The surface this nanobody covers on its target, a bacterial cobalamin adenosyltransferase, is a largely hydrophobic stretch of helices and loops, bordered by a more polar edge. All structures here are computed, and each verdict comes from a predicted interface rather than a measured affinity.

Target: MTKTVQQTTLHWEAALTVARGALLKGQELGIRVAVAVMDRGGNLLAFARDPGAPFHSAKIAEDKATTSAGFGLPTKQWWPVLEGMNSPGLLAGIAAVPRMVVFGGGVPVYVGQDCIAGVGVSGGSEEEDEICARAGLAAAGLTADPG

Starting binder: EVQLVESGGGLVQAGDSLRLSCTASGRTSNIFARAWFRQAPGKEREFVSVIIIQLGIIDYADSVRGRFSISADSAKNTVYLQMNSLKPEDTAVYYCAVPDVRIVTNLRKAEWYGHWGQGTQVTVSS

In silico complex, binder last:
């Protein structure tokens, strides 16, 4: 019986670099954002927030990071996936799933084919938030795409 | 890479039941959904069913709703398709598939799936 496993996770220094990079991209775009980096276990690795970011952006950024880390896909893909299932009750009920975000601004972090973390950004449009998240990854030499 | 192996196909009579299995191996940690498609001779691959594994969210094609049920056993990395009240029009090769997480936006469409099994034949005679 196997009793233990090895898992790759994101180093705290890289997580901070991601968070800083995403926040700086927000400044470049003229938006004020909160940025969260989560491991696959839902543990916060790094957090950065422009003081002018909207009140709810901190929790939304954390939930975007958690969602993308947990499922290994960008949060923007959830809504069309769920909508295509043609289940109005499910579509209405998904909002009640804890920490689930089905709109853009969260991206996974991949090393090879392994998702090891997630990045969430909130404070601009869905598209702007995702741009910030991906810019944060680029600043740390990381990618949201499986190899 | 992920590898998918289907099993459980066969020749049966109309009205019979079959249970298909799809076992995943290799790098399975990033599989959020597993789907069944089928392909009859001379036709395109057709969506049958999908499960979003961690959420237990399930969808079926209208042609099989109420007759087929999909389930998952995460401990075995296996997804099952229970096919009841089989009809001759269910005759096809059944494929298991995993979505391409980079691009998927519709779990009902074969074009959004990046990994496929080799298929298992189901033949339903009158």
């Amino acid at each position: 019986m196997t009793k233990t496993v090895q898992q790759t996770t994101l180093h705290w220094e890289a997580a901070l670099t991601v968070a800083r990079g995403a926040l700086l991209k927000g400044q470049e775009l003229g938006i004020r954002v909160a940025v969260a980096v989560m491991d696959r276990g839902g543990n916060l690795l790094a957090f950065a927030r422009d003081p002018g970011a909207p009140f709810h952006s901190a929790k939304i950024a954390e939930d975007k990071a958690t969602t993308s880390a947990g499922f290994g896909l960008p949060t923007k893909q959830w809504w069309p996936v769920l909508e295509g299932m043609n289940s109005p009750g499910l579509l209405a009920g998904i909002a009640a799933v804890p920490r689930m975000v089905v709109f853009g601004g969260g991206v996974p972090v991949y090393v090879g084919q392994d998702c090891i973390a997630g990045v969430g950004v909130s404070g601009g449009s869905e598209e702007e938030d995702e741009i910030c998240a991906r810019a944060g990854l680029a600043a740390a030499g990381l990618t949201a795409d499986p190899g | 890479e992920v590898q998918l192996v289907e099993s459980g196909g066969g020749l049966v009579q109309a009205g019979d039941s079959l249970r298909l299995s799809c076992t995943a191996s290799g790098r399975t940690s990033n599989i959020f959904a597993r789907a069944w498609f089928r392909q009859a001779p001379g036709k395109e691959r057709e969506f049958v069913s999908v499960i979003i594994i961690q959420l237990g969210i399930i969808d079926y094609a209208d042609s099989v709703r109420g007759r087929f049920s999909i389930s998952a056993d995460s401990a075995k990395n296996t997804v099952y398709l229970q096919m009841n009240s089989l009809k001759p029009e269910d005759t096809a090769v059944y494929y298991c598939a995993v979505p391409d997480v980079r691009i998927v936006t519709n779990l009902r469409k074969a074009e959004w799936y990046g990994h496929w099994g080799q298929g298992t034949q189901v033949t339903v005679s009158s």

Numbering runs sequentially along each chain, with no antibody scheme. Edits always name binder residues, and each trial is built on and compared with the working design, the best so far.

Q: Ala110Pro changes a CDR3 residue that has no steady target contact. Should this variant bind worse than the starting design?

A: No, it is predicted to bind about the same. Proline makes no steady contact either, so this position seems to tolerate a stiffer backbone. The working design is unchanged.

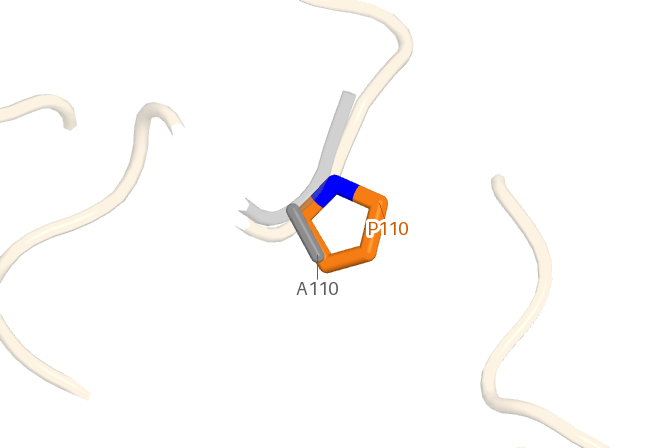
Ala110Pro, with no target residue near enough to draw; close-ups show old side chains in gray, new ones in orange and target residues in blue. The close-ups each come from a single predicted structure, whose polar contacts are dashed; the text goes by what most predictions agree on, which may be fewer bonds.

Q: In CDR1, Asn30 lies against target Tyr110 and hydrogen-bonds to the backbone of target Gln113. In CDR2, Ile57 rests on target Met85 and Leu90, and in CDR3, Arg102 meets target Pro146. With Asn30Lys, Ile57Phe and Arg102Tyr, does the modelled binder hold on differently?

A: Yes, it loses much of its predicted hold, and no reliable pose emerges. Phenylalanine may crowd the space isoleucine fills, but any of the three edits could be responsible.

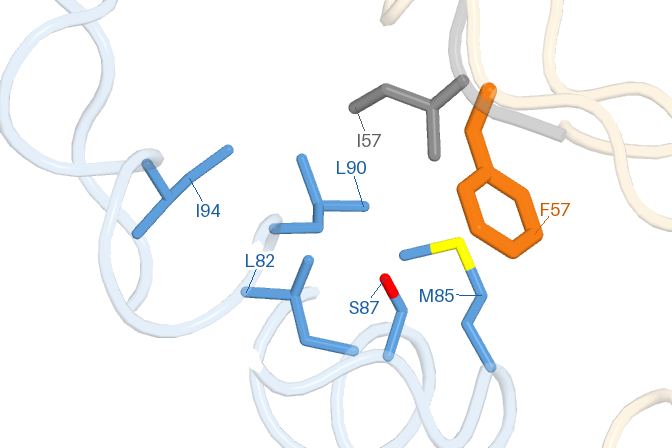
Ile57Phe beside target Leu82, Met85, Leu90 and Ile94.

Q: The backbone of Ser29 in CDR1 hydrogen-bonds to target Arg40, while Phe32 nestles against target Phe71, Leu73 and Trp78. What affinity change is expected from Ser29Trp and Phe32Tyr, plus Ile57Lys at the contact with target Met85 and Leu90?

A: A large predicted decrease, leaving the binder's placement uncertain. A hydroxyl and a charge both arrive at oily surfaces, where shedding water would probably be costly, though tryptophan's bulk may also matter.

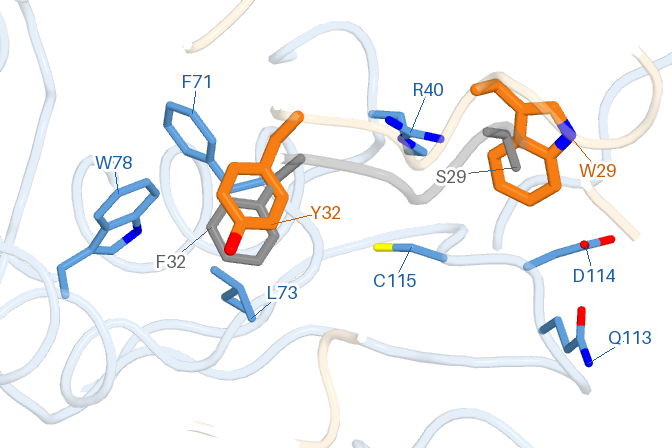
Ser29Trp and Phe32Tyr, with target Arg40, Phe71, Leu73, Trp78 and Asp114.

Q: In CDR2, Val50 grazes target Met85 and Leu55 sits against target Phe71 and Trp78. Should Val50Ser and Leu55Lys, with Arg102Val next to target Pro146, weaken binding?

A: Yes, binding is predicted to be far worse, with no trustworthy pose. Lysine seems a poor substitute for leucine against those aromatic rings, although this trial cannot single it out.

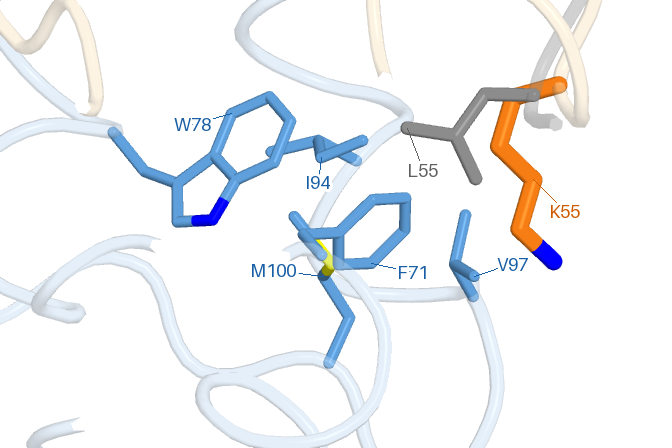
Leu55Lys near target Phe71, Trp78 and Met100, with the variant laid onto the earlier design's pose.

Q: Arg27 in CDR1 leans on target Gln113 and forms a salt bridge with target Asp114. Val101 in CDR3 touches target Pro146 and makes a backbone hydrogen bond to target Gln77. Do Arg27Lys and Val101Leu, with Phe32Val at the aromatic patch, alter the modelled hold?

A: Yes, the predicted hold is far weaker and the pose is unresolved. Each edit keeps its residue's broad chemical class, so shape may be the trouble. Valine, for instance, covers much less surface than phenylalanine.

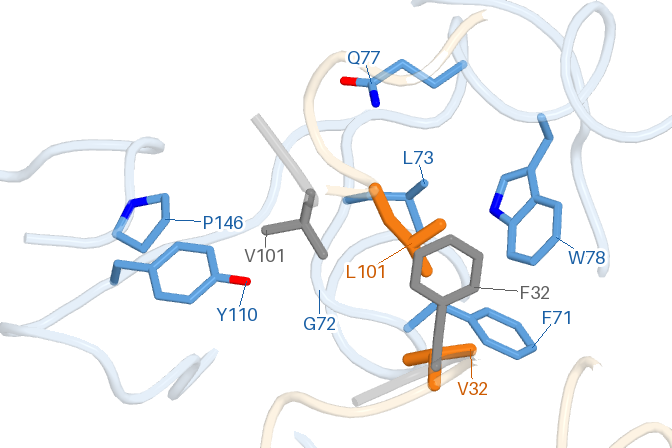
Val101Leu and Phe32Val near target Phe71, Leu73, Gln77 and Trp78, with the variant superimposed on the earlier pose.

Q: Arg27Gln replaces the salt-bridge partner of target Asp114. Ala110Pro and His115Leu change CDR3 residues without steady target contacts. What is the expected change in affinity?

A: A predicted increase. Gln27 still lies against target Gln113 and Asp114, so the salt bridge appears dispensable. Pro110 and Leu115 stay clear of the target, and the contacts do not explain the gain. All three edits enter the working design.

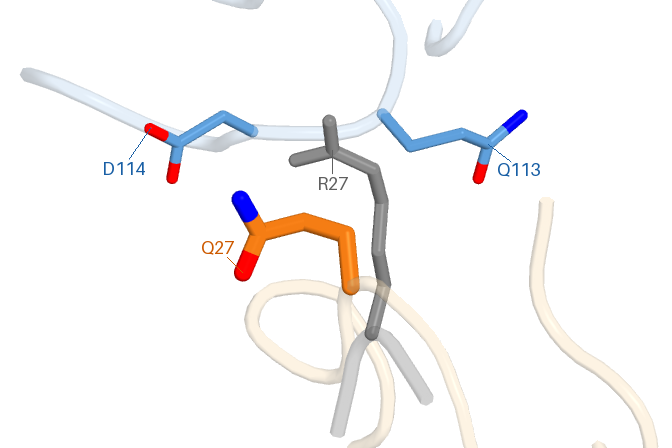
Arg27Gln with target Gln113 and Asp114.

Q: Ser29 now hydrogen-bonds to target Asp114. In CDR3, Asp100 brushes target Gln77, while Thr105 rests on target Pro80 and bonds backbone to backbone with target Val81. Should Ser29His, Asp100Phe and Thr105Glu bind worse than the working design?

A: Yes, far worse in the prediction, which settles on no dependable pose. Larger side chains at 29 and 105 could disturb close hydrogen bonds, and losing Asp100 could reshape CDR3.

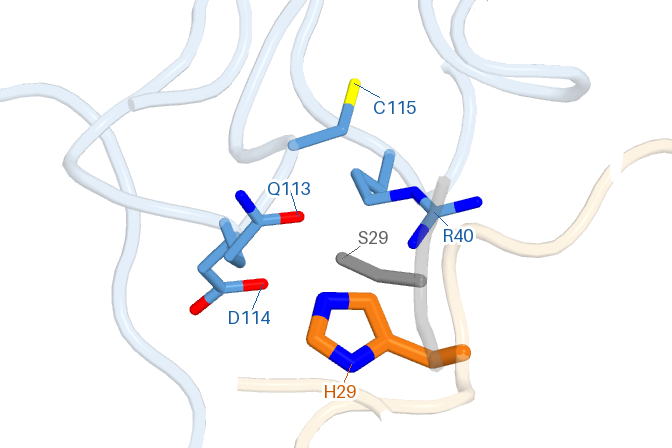
Ser29His near target Arg40, Asp114 and Cys115, with the variant placed on the earlier pose.

Q: Leu55 contacts target Phe71 and Trp78. In CDR3, Ile103 skims target Gln77, and the backbone of Val104 hydrogen-bonds to it. If we swap in Leu55Pro, Ile103Arg and Val104Ala, does the modelled grip change?

A: Yes, it is predicted to weaken greatly, and the binder cannot be placed with confidence. Proline shortens the reach toward the rings and constrains the backbone, but the CDR3 edits may share the blame.

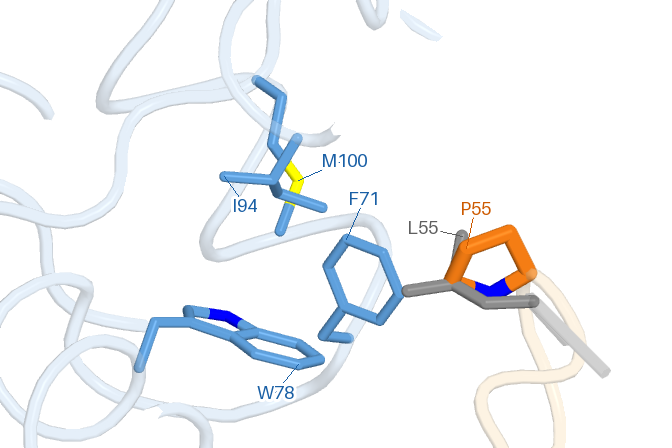
Leu55Pro beside target Phe71, Trp78, Ile94 and Met100.

Q: Gln27 touches target Gln113 and Asp114, Ser29 bonds to that aspartate, and Leu55 meets target Phe71 and Trp78. What should Gln27Tyr, Ser29Trp and Leu55Trp do to affinity?

A: The prediction is a decrease. Tyr27 and Trp29 find no steady contacts, and Trp55 reaches target Phe71 and Val97 but misses Trp78. Binder Gln54 leaves target Phe71, and binder Asn30 moves from target Tyr110 to Arg40 as binder Val101 picks up that tyrosine. The larger rings seem to shift the fit without improving it.

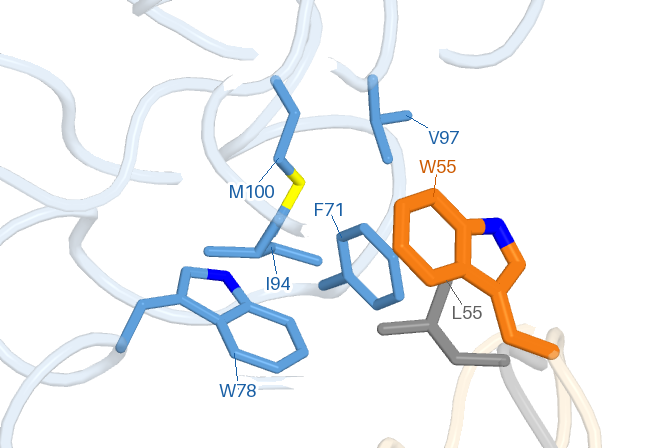
Leu55Trp with target Phe71, Trp78 and Val97.

Q: Besides the bond from Ser29 to target Asp114, this trial involves Val101, which contacts target Leu73, Gln77 and Pro146, and Arg108 in CDR3, which just reaches target Gly84 and Asn86. Should Ser29Asn, Val101Tyr and Arg108Ile bind worse?

A: Yes, predicted binding is much worse, without a credible pose. Tyrosine may be too large for valine's niche, though its effect is not isolated.

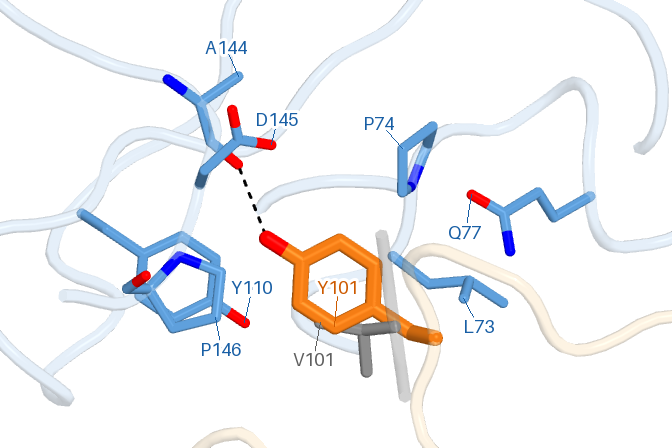
Val101Tyr among target Leu73, Gln77, Tyr110 and Pro146.

Q: Thr105 sits on target Pro80 and shares a backbone hydrogen bond with target Val81. Does Thr105Asp alone change the modelled hold?

A: Yes, it is predicted to lose hold. Asp105 still touches target Pro80, but the backbone bond disappears. Threonine's branched, uncharged side chain probably positions the loop better on this nonpolar surface. A side-chain edit can thus cost a backbone contact.

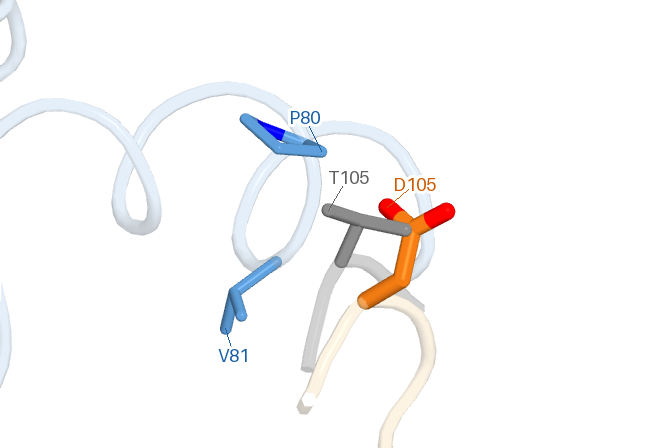
Thr105Asp with target Pro80 and Val81.

Q: Asn106 in CDR3 makes only glancing contact with target Val81. What affinity change is expected from Asn106Leu?

A: A large predicted decrease. Leu106 merely grazes target Gly84, and binder Asn30 loses target Tyr110. Such small contact changes hardly explain the drop, so leucine may be upsetting the loop's shape.

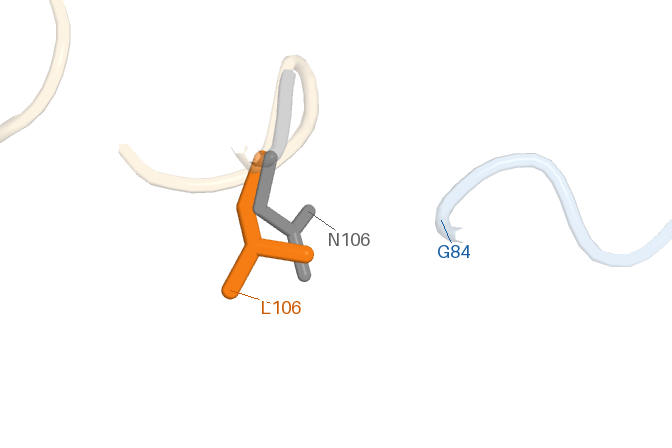
Asn106Leu near target Gly84.

Q: Phe32 lies against target Phe71, Leu73 and Trp78. Ile57 covers target Met85 and Leu90, and Asp59 in CDR2 also touches that methionine. Should Phe32Trp, Ile57Arg and Asp59Asn weaken binding?

A: Yes, severely, according to a prediction that yields no secure pose. Tryptophan may overfill the site, and arginine brings charge to a hydrophobic contact. Their separate effects remain unknown.

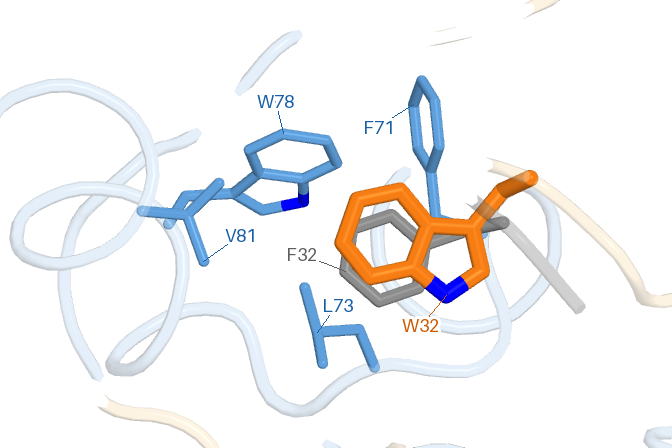
Phe32Trp with target Phe71, Leu73, Trp78 and Val81.

Q: Leu55Gln puts a polar side chain of similar size against target Phe71 and Trp78. Does the modelled binder hold on any differently?

A: Yes, its predicted hold is far weaker. Gln55 keeps target Phe71 but loses Trp78, and neighboring Gln54 loses both target Phe71 and a hydrogen bond to the backbone of target Gly70. Binder Asn30 again shifts to target Arg40, and binder Val101 gains target Tyr110. This single edit, consistent with the lysine, proline and tryptophan variants, suggests the site needs both leucine's hydrophobicity and its shape.

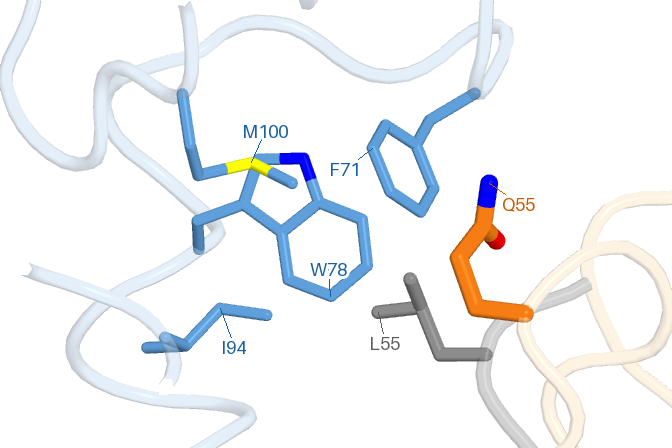
Leu55Gln beside target Phe71, Trp78, Ile94 and Met100.

Q: Asn30 rests against target Tyr110, and Asn30Gly removes its side chain. What is the expected affinity change?

A: A predicted increase. Gly30 only brushes target Phe71, Tyr110, Gln113 and Cys115. However, binder Val2 gains a backbone hydrogen bond to target Gln113, and binder Ser29 now lies against target Arg40. Glycine's small size and flexibility probably let CDR1 settle closer. The edit joins the working design.

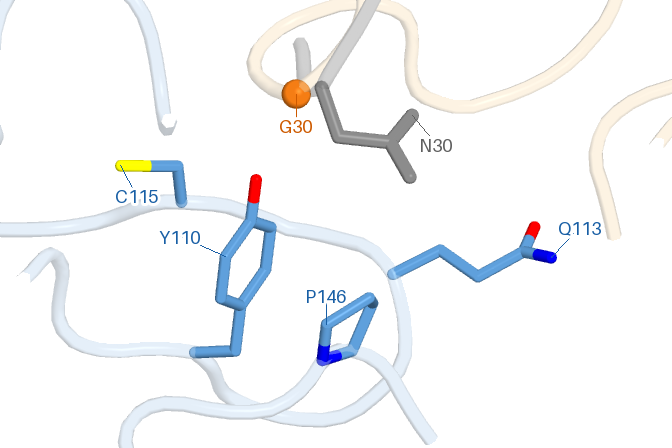
Asn30Gly with target Tyr110, Gln113, Cys115 and Pro146.

Q: Gln27 and Ser29 both hydrogen-bond to target Asp114. Ser29 also touches target Arg40 and Cys115, bonding to the latter's backbone, and Arg102 lies along target Asp145 and Pro146. Should Gln27Gly, Ser29Leu and Arg102Gly bind worse?

A: Yes, the prediction is far worse. Both bonds to target Asp114 vanish, with Leu29 instead contacting target Gln113, backbone to backbone, and Pro146. Gly102 only skims target Pro74 and Gln77. Binder Val104 gains contact with target Val81, but binder Val101 loses its bond to target Gln77. The new contacts apparently cannot replace the lost polar ones.

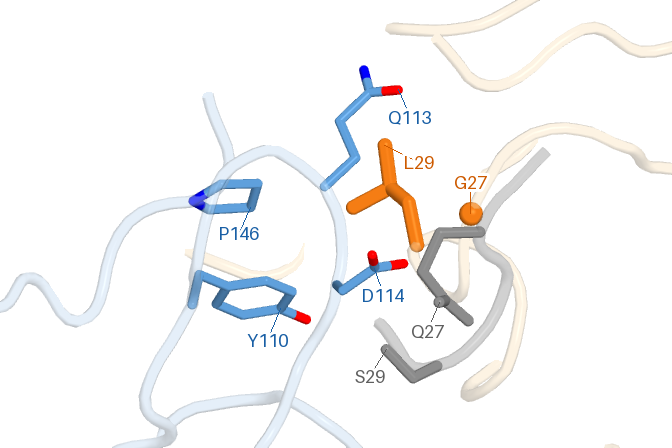
Ser29Leu and Gln27Gly near target Gln113, Asp114 and Pro146, with the old binder laid onto the new pose.

Q: Gly56 in CDR2 and Asn106 and Trp112 in CDR3 have no steady target contacts in the working design. Do Gly56Asp, Asn106Ser and Trp112Gln change the modelled hold?

A: Yes, it is predicted to hold on better. Ser106 lightly touches target Val81, while Asp56 and Gln112 make no steady contact. The contacts leave the gain unexplained, though an effect on loop shape is possible. All three edits are kept.

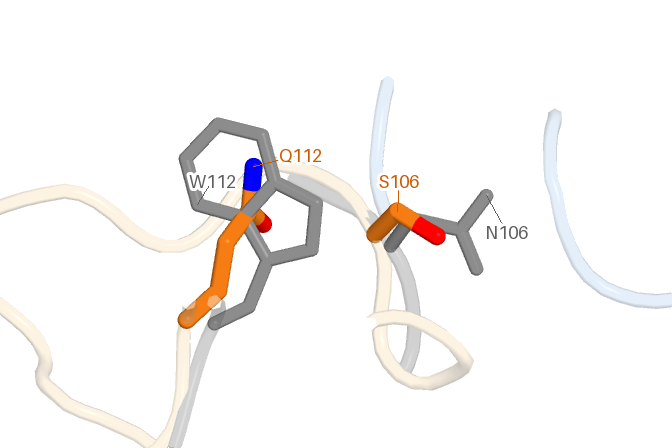
Asn106Ser and Trp112Gln, with no target residue close enough to show.

Q: The backbone of Val104 bonds to target Gln77, Ser106 grazes target Val81, and Leu107 in CDR3 rests on that valine. What affinity change is expected from Val104Ile, Ser106Gly and Leu107Lys?

A: A large predicted decrease, with no convincing pose. Lysine may suit the valine poorly and glycine may loosen the loop, but no one edit can be blamed.

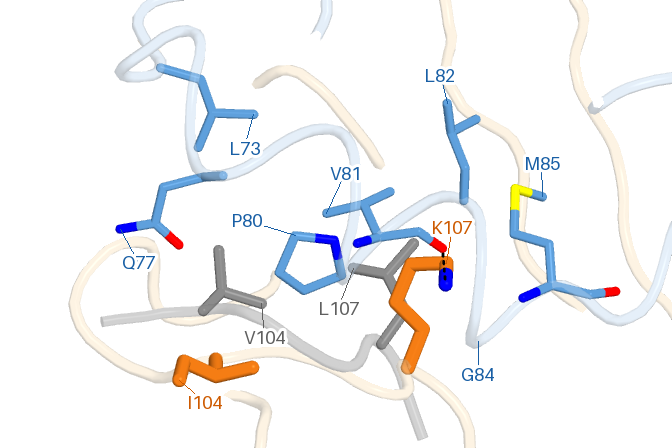
Leu107Lys and Val104Ile near target Gln77, Pro80, Val81 and Met85.

The best design overall carries Arg27Gln, Asn30Gly, Gly56Asp, Asn106Ser, Ala110Pro, Trp112Gln and His115Leu. It is predicted to bind far better than the start, and its interface is modelled with confidence.

Final binder: EVQLVESGGGLVQAGDSLRLSCTASGQTSGIFARAWFRQAPGKEREFVSVIIIQLDIIDYADSVRGRFSISADSAKNTVYLQMNSLKPEDTAVYYCAVPDVRIVTSLRKPEQYGLWGQGTQVTVSS

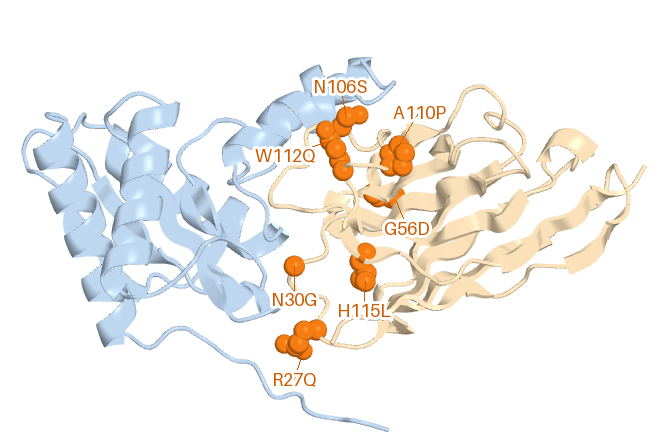
The whole final complex, with the target in pale blue, the binder in pale orange and side chains that differ from the start as orange spheres.

The predictions favor keeping the hydrophobic center intact. Binder Phe32 and Leu55 cover target Phe71 and Trp78, supported by Gln54 at the former and Ile52 at the latter, while binder Ile52, Ile57 and Asp59 meet target Met85. In CDR3, they favor compact, uncharged Val101, Val104 and Thr105, whose backbones bond to target Gln77 and Val81, with binder Leu107 on target Val81 and binder Arg102 along target Asp145 and Pro146. At the polar edge, they favor binder Gln27 and Ser29 as hydrogen-bond partners for target Asp114, and glycine at binder position 30.

Single edits argue most directly against a polar residue at binder position 55, a negative charge at 105 and a bulky hydrophobe at 106, where small polar residues fare better. Combined edits suggest, less firmly, avoiding added bulk at 29 and 101, any replacement of Phe32, and positive charge at 57 or 107. The predicted gains all come from edits at the rim or away from the target, with the central residues left as they are.